The binder, an antibody Fv, covers a patch of 4a-hydroxytetrahydrobiopterin dehydratase that runs from a helical stretch, through a loop, onto neighbouring strands. Several glutamates lie among the hydrophobic side chains here, and the strands also carry arginines. All structures and binding effects described here are computed, not measured at the bench.

Target sequence: MFVRFIVLLLVSFNQGFAKTCKLSEAELSQALPHLEAAGWALTETGDAIERIFTFSDSNEAFGFMTRCALKAESINHHPKWSNVYNRVAVTLTTHDVGGLSNLDLNMAVFMVELAG

Starting design: VH: EVQLVESGGGLVQPGGSLRLSCAASGFTVSKIAMTWVRQAPGKGLEWVSVIYVYGGIYYADSVKGRFTISRHNSKNTLFLQMNSLRAEDTAVYYCARFNRLRGMDVWGQGTTVTVSS VL: DIQMTQSPSSLSASVGDRVTITCRASQSIDEFLNWYQQKPGKAPKLLIFAALDLATGAPSRFSGSGSGTDFTLTISSLQPEDFATYYCQQSKELSSLTFGQGTKLEIK

This is the structural model for those sequences.
């Protein structure tokens, strides 16, 4: 019983306490083609991804931002973004590691799925 | 200041080969997608090939199997190897840097390739 | 491949005129539409990206509109230096970055 709980805790801590780390070149090579196919673009410095989301009106754009803000708070990782009318321009990067991290990927996938 | 300079154009017979070069300054070729675009005399722009930062290389159907895009990171230079050249490959060849969101924002001046007997 | 069709093929206009050029994609390209200007003997120059956004250094008289399949480039008050050929280009399909056939603008 005790040993089983400790193993579950170690698995949980590894999964739940994974340090925010800069993505390796191998991880970028696997992830970036899929993100680019979904509309993201690597910035010219290679340390961020950016995309514009276009909605039918400003209410839909604000609703999208509100739901993304809830997600951002839950993972403690916030986008750089702006809104003009029905368009939301988004940049994702992780300043603490000077590049892209697992949290940028998490947020990027959420935004694409939410926008539909 | 960001700049691209193409070279390697010239006159070549059908079935021949040429290698075009595109020297970059002011930015790093390995950190952004790079593309070749050509323009036949009196015609419009035709996309030729693109190389993305993370692995993807694509060609227009008209050049697939004959042309090879590559880059040499230590020279900060993009290349286009053109084999089995045909008369319809006669064009000015431009290199450009590319971003899916922001387009082809920097272009070279072009280098002329003439394929003629 | 996504085909890009521009209209008109050519037009003439006077300095000060409002000019509109259209571009139609054979399938939805969302906002992934760019506009380029090319003057005779010169390389193309980016004017508009992401359908609506003015490129750095492009004059504010240029604007883009549209999304999906139908896009428009507008010059609000034509200047003599705007004599050029204009191209649209899609970047929705990462494996094929197709251009429209071009629109030649002549100044009367």
């Amino acid at each position: 019983m005790f040993v089983r709980f400790i193993v579950l805790l170690l698995v949980s801590f590894n999964q739940g306490f994974a340090k925010t780390c800069k993505l390796s070149e191998a991880e970028l090579s696997q992830a970036l083609p899929h993100l680019e196919a979904a509309g993201w673009a690597l910035t010219e410095t290679g340390d961020a991804i950016e995309r514009i989301f276009t909605f039918s009106d400003s209410n839909e754009a604000f609703g999208f931002m509100t739901r993304c803000a809830l997600k951002a708070e839950s993972i403690n990782h916030h986008p750089k973004w702006s809104n003009v009318y029905n368009r939301v321009a988004v940049t994702l990067t992780t300043h603490d590691v000077g590049g892209l991290s697992n949290l940028d990927l998490n947020m990027a996938v959420f935004m694409v799925e939410l926008a539909g | 200041e960001v700049q691209l300079v193409e070279s390697g154009g010239g006159l070549v017979q059908p079935g021949g080969s040429l290698r075009l070069s595109c020297a970059a300054s002011g930015f790093t070729v390995s950190k952004i997608a790079m593309t070749w675009v050509r323009q036949a005399p009196g015609k419009g722009l035709e996309w030729v090939s693109v190389i993305y930062v993370y692995g993807g290389i694509y060609y227009a159907d008209s050049v697939k199997g004959r042309f090879t895009i590559s880059r040499h990171n230590s020279k900060n230079t993009l290349f286009l190897q053109m084999n089995s050249l045909r008369a319809e490959d006669t064009a000015v060849y431009y290199c450009a840097r590319f971003n899916r969101l922001r387009g082809m924002d920097v272009w070279g001046q072009g280098t002329t390739v003439t394929v003629s007997s | 491949d996504i085909q890009m069709t521009q209209s008109p093929s050519s037009l003439s206009a006077s300095v000060g005129d409002r000019v509109t050029i259209t571009c139609r994609a054979s399938q939805s390209i969302d906002e992934f539409l760019n506009w380029y200007q090319q003057k005779p003997g010169k390389a193309p120059k980016l004017l508009i990206f992401a359908a609506l956004d003015l490129a750095t250094g492009a004059p504010s008289r240029f604007s883009g509109s549209g999304s999906g399949t139908d896009f428009t480039l507008t010059i609000s008050s034509l200047q003599p230096e705007d004599f050029a050929t204009y191209y649209c280009q899609q970047s929705k399909e990462l494996s094929s970055l197709t251009f429209g056939q071009g629109t030649k603008l002549e100044i009367k």

Numbering is sequential along each chain. Binder residues are labelled VH or VL, and all others belong to the target. The parent is the best design so far.

## Mutant 1: VL 95

Arginine in place of VL Ser95 is predicted to bind far worse. The serine, in CDR-L3, makes no lasting contact with the target, and the mutant cannot be placed reliably, so the contacts do not explain the loss. The edit is dropped.

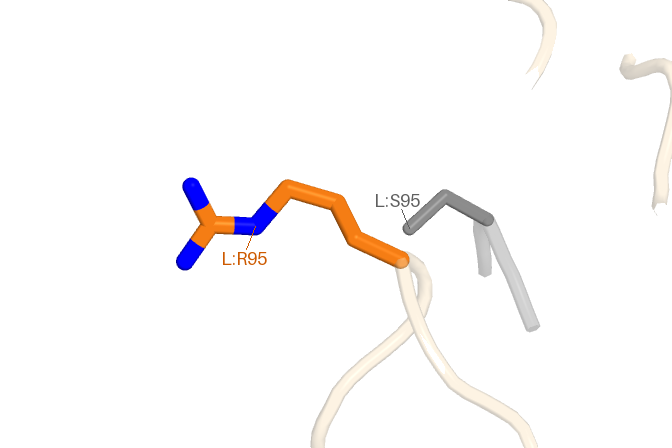
Arginine in place of VL Ser95, with no target residue near enough to draw; close-ups show old side chains in gray, new ones in orange and target residues in blue. Here and below, any dashes link polar atoms that lie close in one sampled model; the text follows the consensus of the predictions, so the two can differ.

## Mutant 2: VH 102 and VL 31

With glycine in place of VH Arg102 and aspartate in place of VL Glu31, the design ranks far worse. In the parent, the CDR-H3 arginine lies against Glu50 and forms a salt bridge with it, while VL Glu31 only grazes Ile52 and Thr54. The mutant's position is uncertain. Losing the bridge is a plausible cause, but the edits are not separated here, and neither is kept.

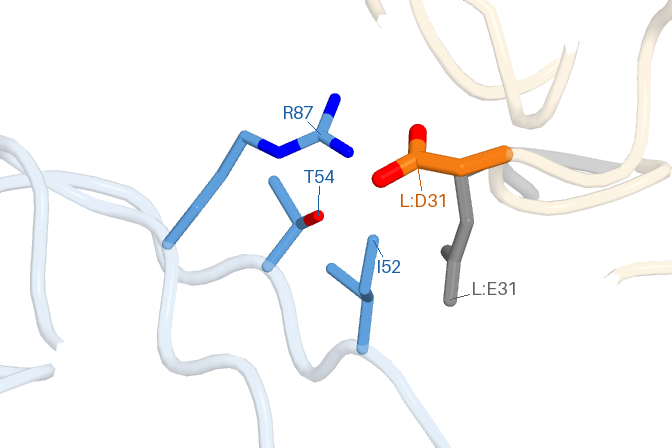
Aspartate in place of VL Glu31, overlaid on the parent's pose, with Ile52, Thr54 and Arg87.

## Mutant 3: VH 54 and 99

Leucine in place of VH Tyr54, together with arginine in place of VH Asn99, is predicted to bind far worse. The CDR-H2 tyrosine rests on Leu28, Ser29, Leu32 and Leu42 and hydrogen-bonds to Glu25, while the asparagine bonds to the Leu42 backbone. Leucine lacks the broad ring and hydroxyl, and arginine may be too long for the asparagine's place. No dependable pose emerges, and the parent stays.

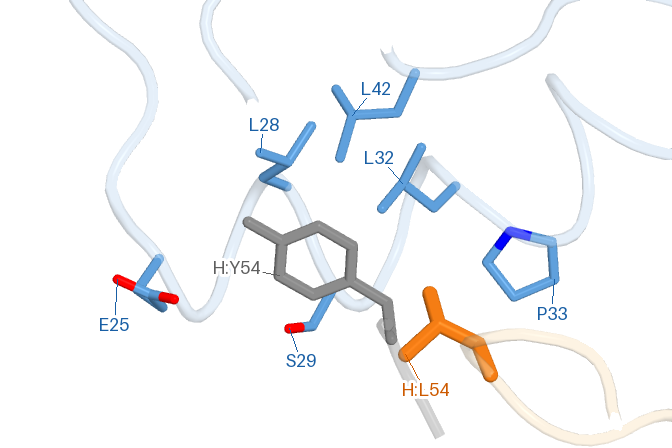
Leucine in place of VH Tyr54, with Glu25, Leu28, Ser29, Leu32, Pro33 and Leu42.

## Mutant 4: VH 31 and VL 53

This mutant has glutamate in place of VH Lys31 and tyrosine in place of VL Asp53, and it ranks far worse. The lysine brushes the loop from Leu42 to Thr45, so the edit would bring negative charge near Glu44. Tyrosine cannot make the aspartate's salt bridge with Arg87. Either could explain why the model finds no clear placement, and both are discarded.

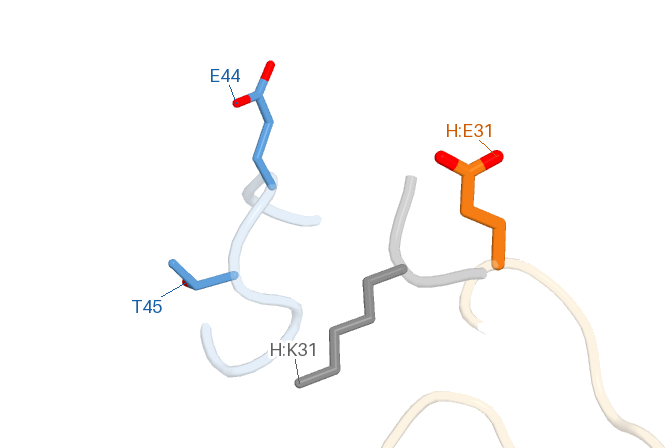
Glutamate in place of VH Lys31, with Glu44 and Thr45.

## Mutant 5: VH 32 and VL 53

Combining valine in place of VH Ile32 with asparagine in place of VL Asp53 gives a design predicted to bind far worse. Valine shortens a side chain that touches Glu44, and asparagine keeps the aspartate's shape without its charge. The pose is unresolved and the parent stands. Both neutral replacements of VL Asp53 suggest that its bridge to Arg87 matters, though each comes with another edit.

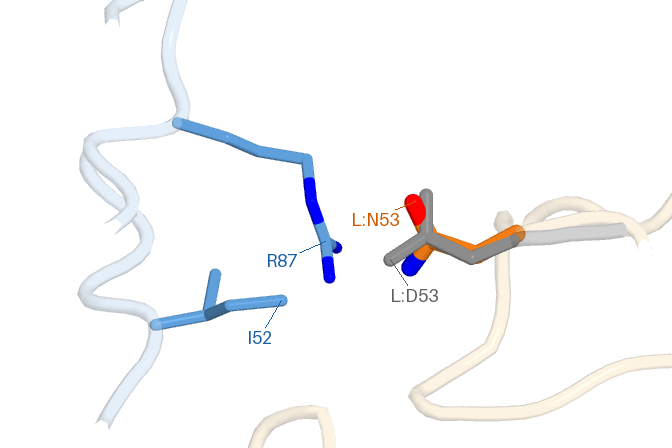
Asparagine in place of VL Asp53, with Ile52 and Arg87.

## Mutant 6: VH 102

Glutamine in place of VH Arg102 ranks far worse and is not kept. Glutamine can hydrogen-bond but cannot form the salt bridge with Glu50, and the complex is no longer modelled with confidence. This lone edit agrees with the glycine in mutant 2, suggesting that the position needs arginine's charge, its reach, or both.

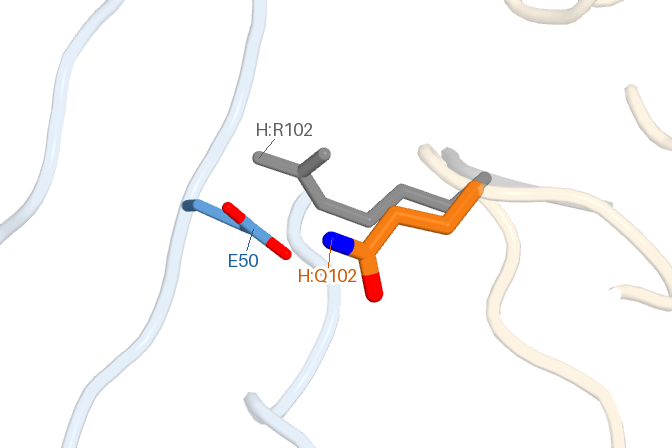
Glutamine in place of VH Arg102, overlaid on the parent's pose, with Glu50.

## Mutant 7: VL 50 and 52

With tyrosine in place of VL Ala50 and glutamate in place of VL Leu52, the design is predicted to bind better. The alanine offers only a backbone hydrogen bond to Arg87, whereas the tyrosine lies against Arg87 and Ile52 and bonds to the Ile52 backbone. The glutamate turns the leucine's simple contact with Arg87 into a salt bridge. Elsewhere, VH Leu101 reaches Arg51, and VH Asp105 no longer sits near the like-charged Glu44. Fuller coverage and better charge matching probably help, and both CDR-L2 edits pass into the new parent.

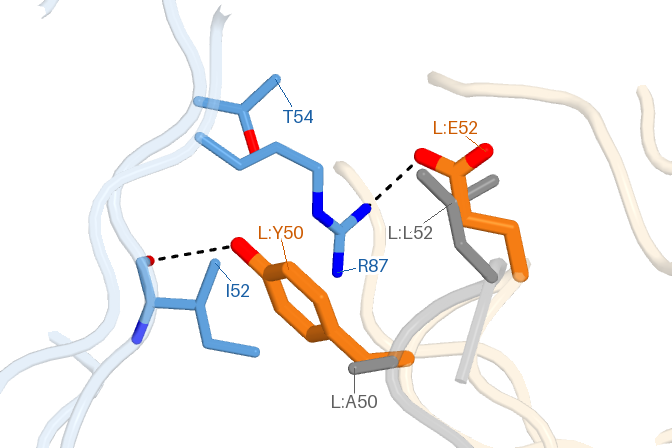
Tyrosine in place of VL Ala50 and glutamate in place of VL Leu52, with Ile52, Thr54 and Arg87.

## Mutant 8: VH 100 and 101

Asparagine in place of VH Arg100, paired with arginine in place of VH Leu101, ranks far worse. The parent's arginine hydrogen-bonds to the backbone of Glu36 and Ala37, and its leucine lies across Glu50, Arg51 and Ile52. The new arginine might be repelled by Arg51, but without a trustworthy pose neither edit can be singled out. The parent is unchanged.

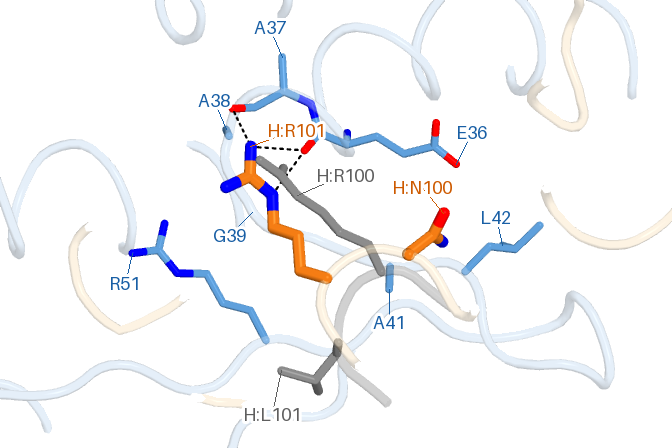
Asparagine in place of VH Arg100 and arginine in place of VH Leu101, with Glu36 through Gly39, Ala41, Leu42 and Arg51.

## Mutant 9: VH 100

Isoleucine in place of VH Arg100 is predicted to bind better and is carried forward. It gives up the arginine's backbone hydrogen bonds and instead rests against Glu36. VL Tyr50 gains a hydrogen bond to Thr54, while VH Lys31, VH Ile32 and VH Asn99 lose contacts with Thr45, Glu44 and Glu50, respectively. A compact hydrophobic side chain may fit here at less cost than a long, charged one that must be held still and stripped of water.

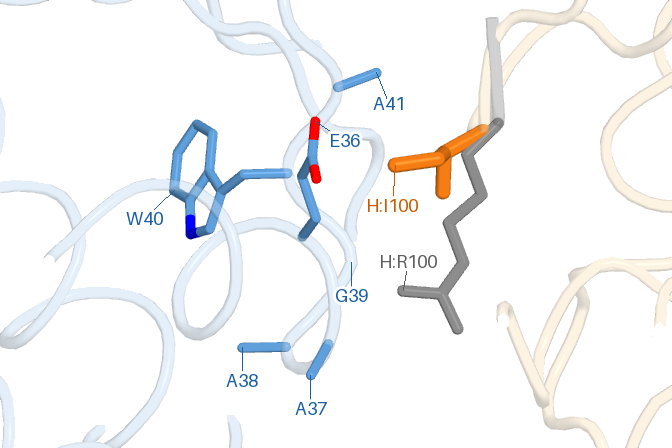
Isoleucine in place of VH Arg100, with Glu36 through Ala41.

## Mutant 10: VL 50

Arginine in place of VL Tyr50 ranks far worse, so the tyrosine stays. In the parent it covers Ile52 and hydrogen-bonds to both the Ile52 backbone and Thr54. The mutant has no well-defined pose. Arginine probably fits this surface less well than a ring, and would add positive charge near Arg87.

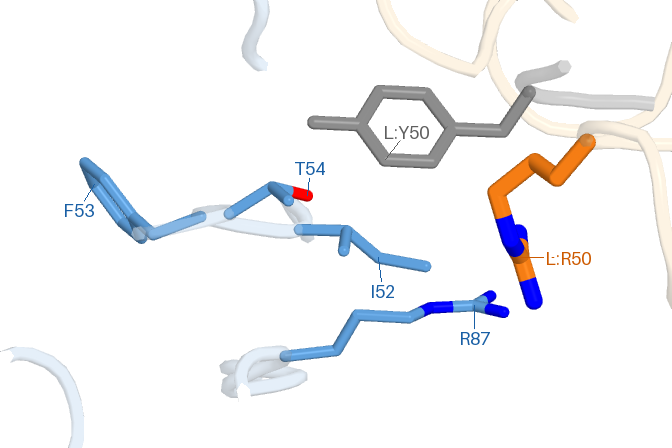
Arginine in place of VL Tyr50, with Ile52, Phe53, Thr54 and Arg87.

## Mutant 11: VL 32 and 94

Tyrosine in place of VL Phe32, along with serine in place of VL Leu94, is predicted to bind better. The CDR-L1 ring still lies on Gly39 and now hydrogen-bonds to its backbone. The CDR-L3 serine keeps the leucine's contact with Glu36 and adds a bond to the Ala37 backbone. VH Tyr52 meets Glu36, VL Tyr50 regains Arg87, and VH Leu101 trades Ile52 for Ala41, while VH Tyr54 leaves Ser29 and VH Asn99 loses its bond to Leu42. The new hydroxyls plausibly help by satisfying exposed backbone, though their shares are unknown. Both edits join the parent.

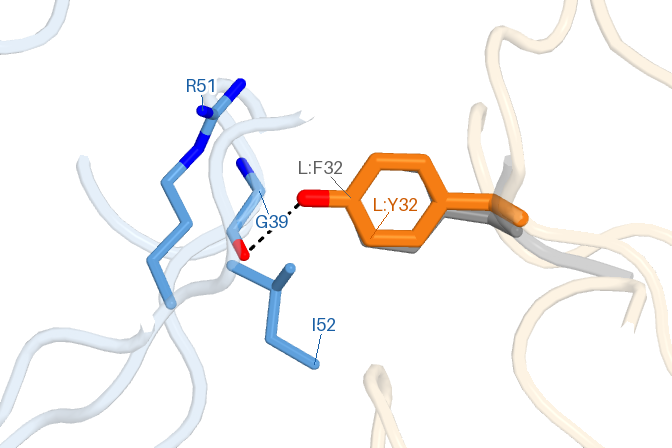
Tyrosine in place of VL Phe32, with Gly39, Arg51 and Ile52.

## Mutant 12: VL 50 and 94

Putting alanine in place of VL Tyr50 and tyrosine in place of VL Ser94 yields a design that ranks far worse. Alanine loses the contacts with Ile52 and Thr54 and makes only a backbone bond to Arg87. The new tyrosine touches Glu36 and Ala37 but lacks the serine's hydrogen bond. Some earlier VH contacts return, including that of VH Asn99 with Leu42, but apparently do not compensate. Neither edit is retained.

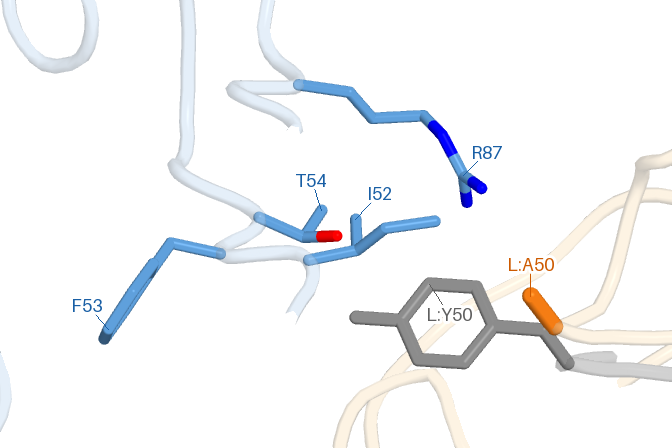
Alanine in place of VL Tyr50, with Ile52, Phe53, Thr54 and Arg87.

## Mutant 13: VH 27 and 52

With valine in place of VH Phe27 and phenylalanine in place of VH Tyr52, the design ranks about the same. VH Phe27 only skims Glu44, and valine makes no persistent contact. Either ring at VH 52 lies against Glu36, so the hydroxyl seems dispensable. VH Ile32 regains Glu44 as VL Ser94 loses its close fit to Glu36. The parent is kept.

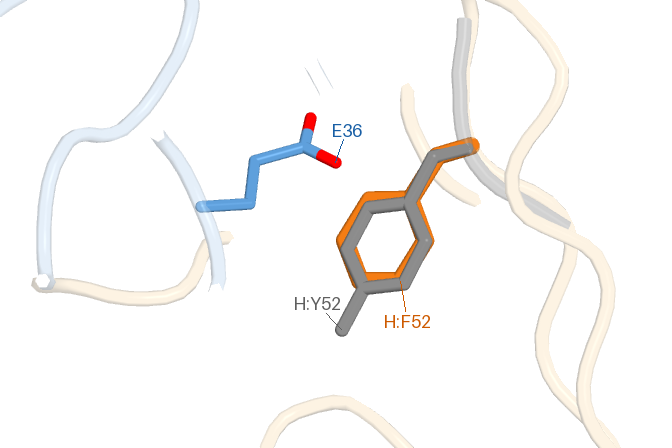
Phenylalanine in place of VH Tyr52, with Glu36.

## Mutant 14: VH 101

Aspartate in place of VH Leu101 is predicted to bind far worse and is dropped. The leucine sits against Ala41, Glu50 and Arg51. The mutant adopts a different pose, with the aspartate touching Met1 and hydrogen-bonding to His34. Considered alongside the arginine in mutant 8, this suggests that the original site prefers a hydrophobic side chain to either charge.

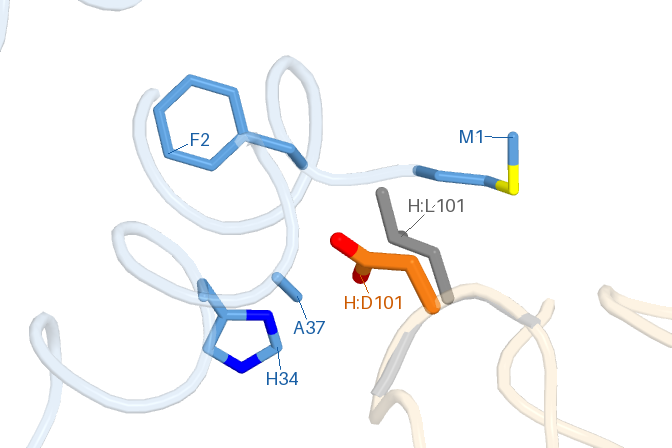
Aspartate in place of VH Leu101, with the parent overlaid on the new pose, near Met1, Phe2, His34 and Ala37.

## Mutant 15: VH 100 and VL 50

Glycine in place of VH Ile100, with alanine in place of VL Tyr50, ranks far worse. The edits remove the side chain that meets Glu36 and the ring that spans Ile52, Thr54 and Arg87, and the binder can no longer be positioned with confidence. Lost coverage at either site could be responsible, and the parent remains.

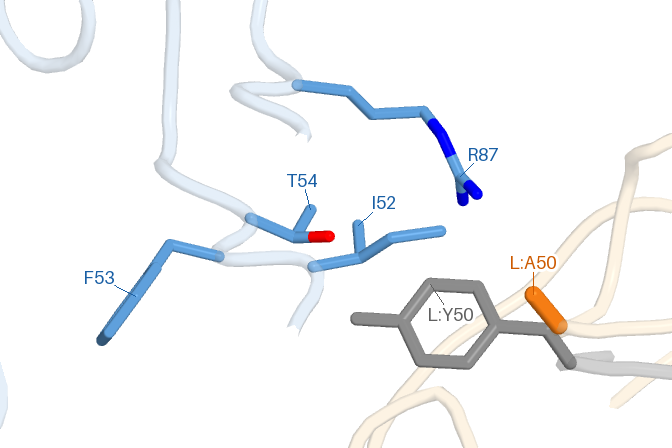
Alanine in place of VL Tyr50, with Ile52, Phe53, Thr54 and Arg87.

## The resulting design

Mutant 11 is the best overall. It is predicted to bind far better than the starting design, with a confidently modelled interface, and carries the new residues VH Ile100, VL Tyr32, VL Tyr50, VL Glu52 and VL Ser94.

Final design: VH: EVQLVESGGGLVQPGGSLRLSCAASGFTVSKIAMTWVRQAPGKGLEWVSVIYVYGGIYYADSVKGRFTISRHNSKNTLFLQMNSLRAEDTAVYYCARFNILRGMDVWGQGTTVTVSS VL: DIQMTQSPSSLSASVGDRVTITCRASQSIDEYLNWYQQKPGKAPKLLIFYAEDLATGAPSRFSGSGSGTDFTLTISSLQPEDFATYYCQQSKESSSLTFGQGTKLEIK

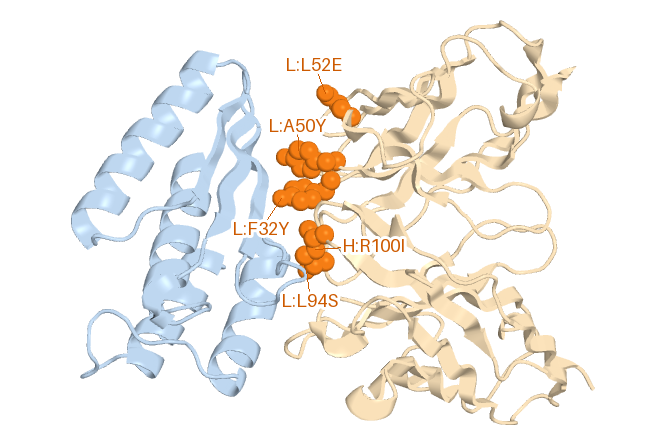
The final complex, with the target pale blue, the binder pale orange and side chains that differ from the start as orange spheres.

## What the target wants

The predictions favor aromatic and hydrophobic coverage: tyrosine at VL 50 over Ile52, Thr54 and Arg87, isoleucine at VH 100 against Glu36, and leucine at VH 101 over Ala41, Glu50 and Arg51. VH Val53 and VH Tyr54 cover Leu42, with the ring extending onto the helix, and either tyrosine or phenylalanine serves at VH 52. Hydroxyls at VL 32 and VL 94, favored as a pair, meet the backbone of Gly39 and Ala37.

They also favor matched charges, with VH Arg102 at Glu50 and VL Asp53 at Arg87. VH Arg97 bridges to Glu44 but is never varied, and the bridge from VL Glu52 is not among the final contacts. Changes to avoid, on these predictions, are neutralising VH 102 or VL 53, putting a charge at VH 101, replacing VL Tyr50 with arginine or alanine, and introducing arginine at VL 95.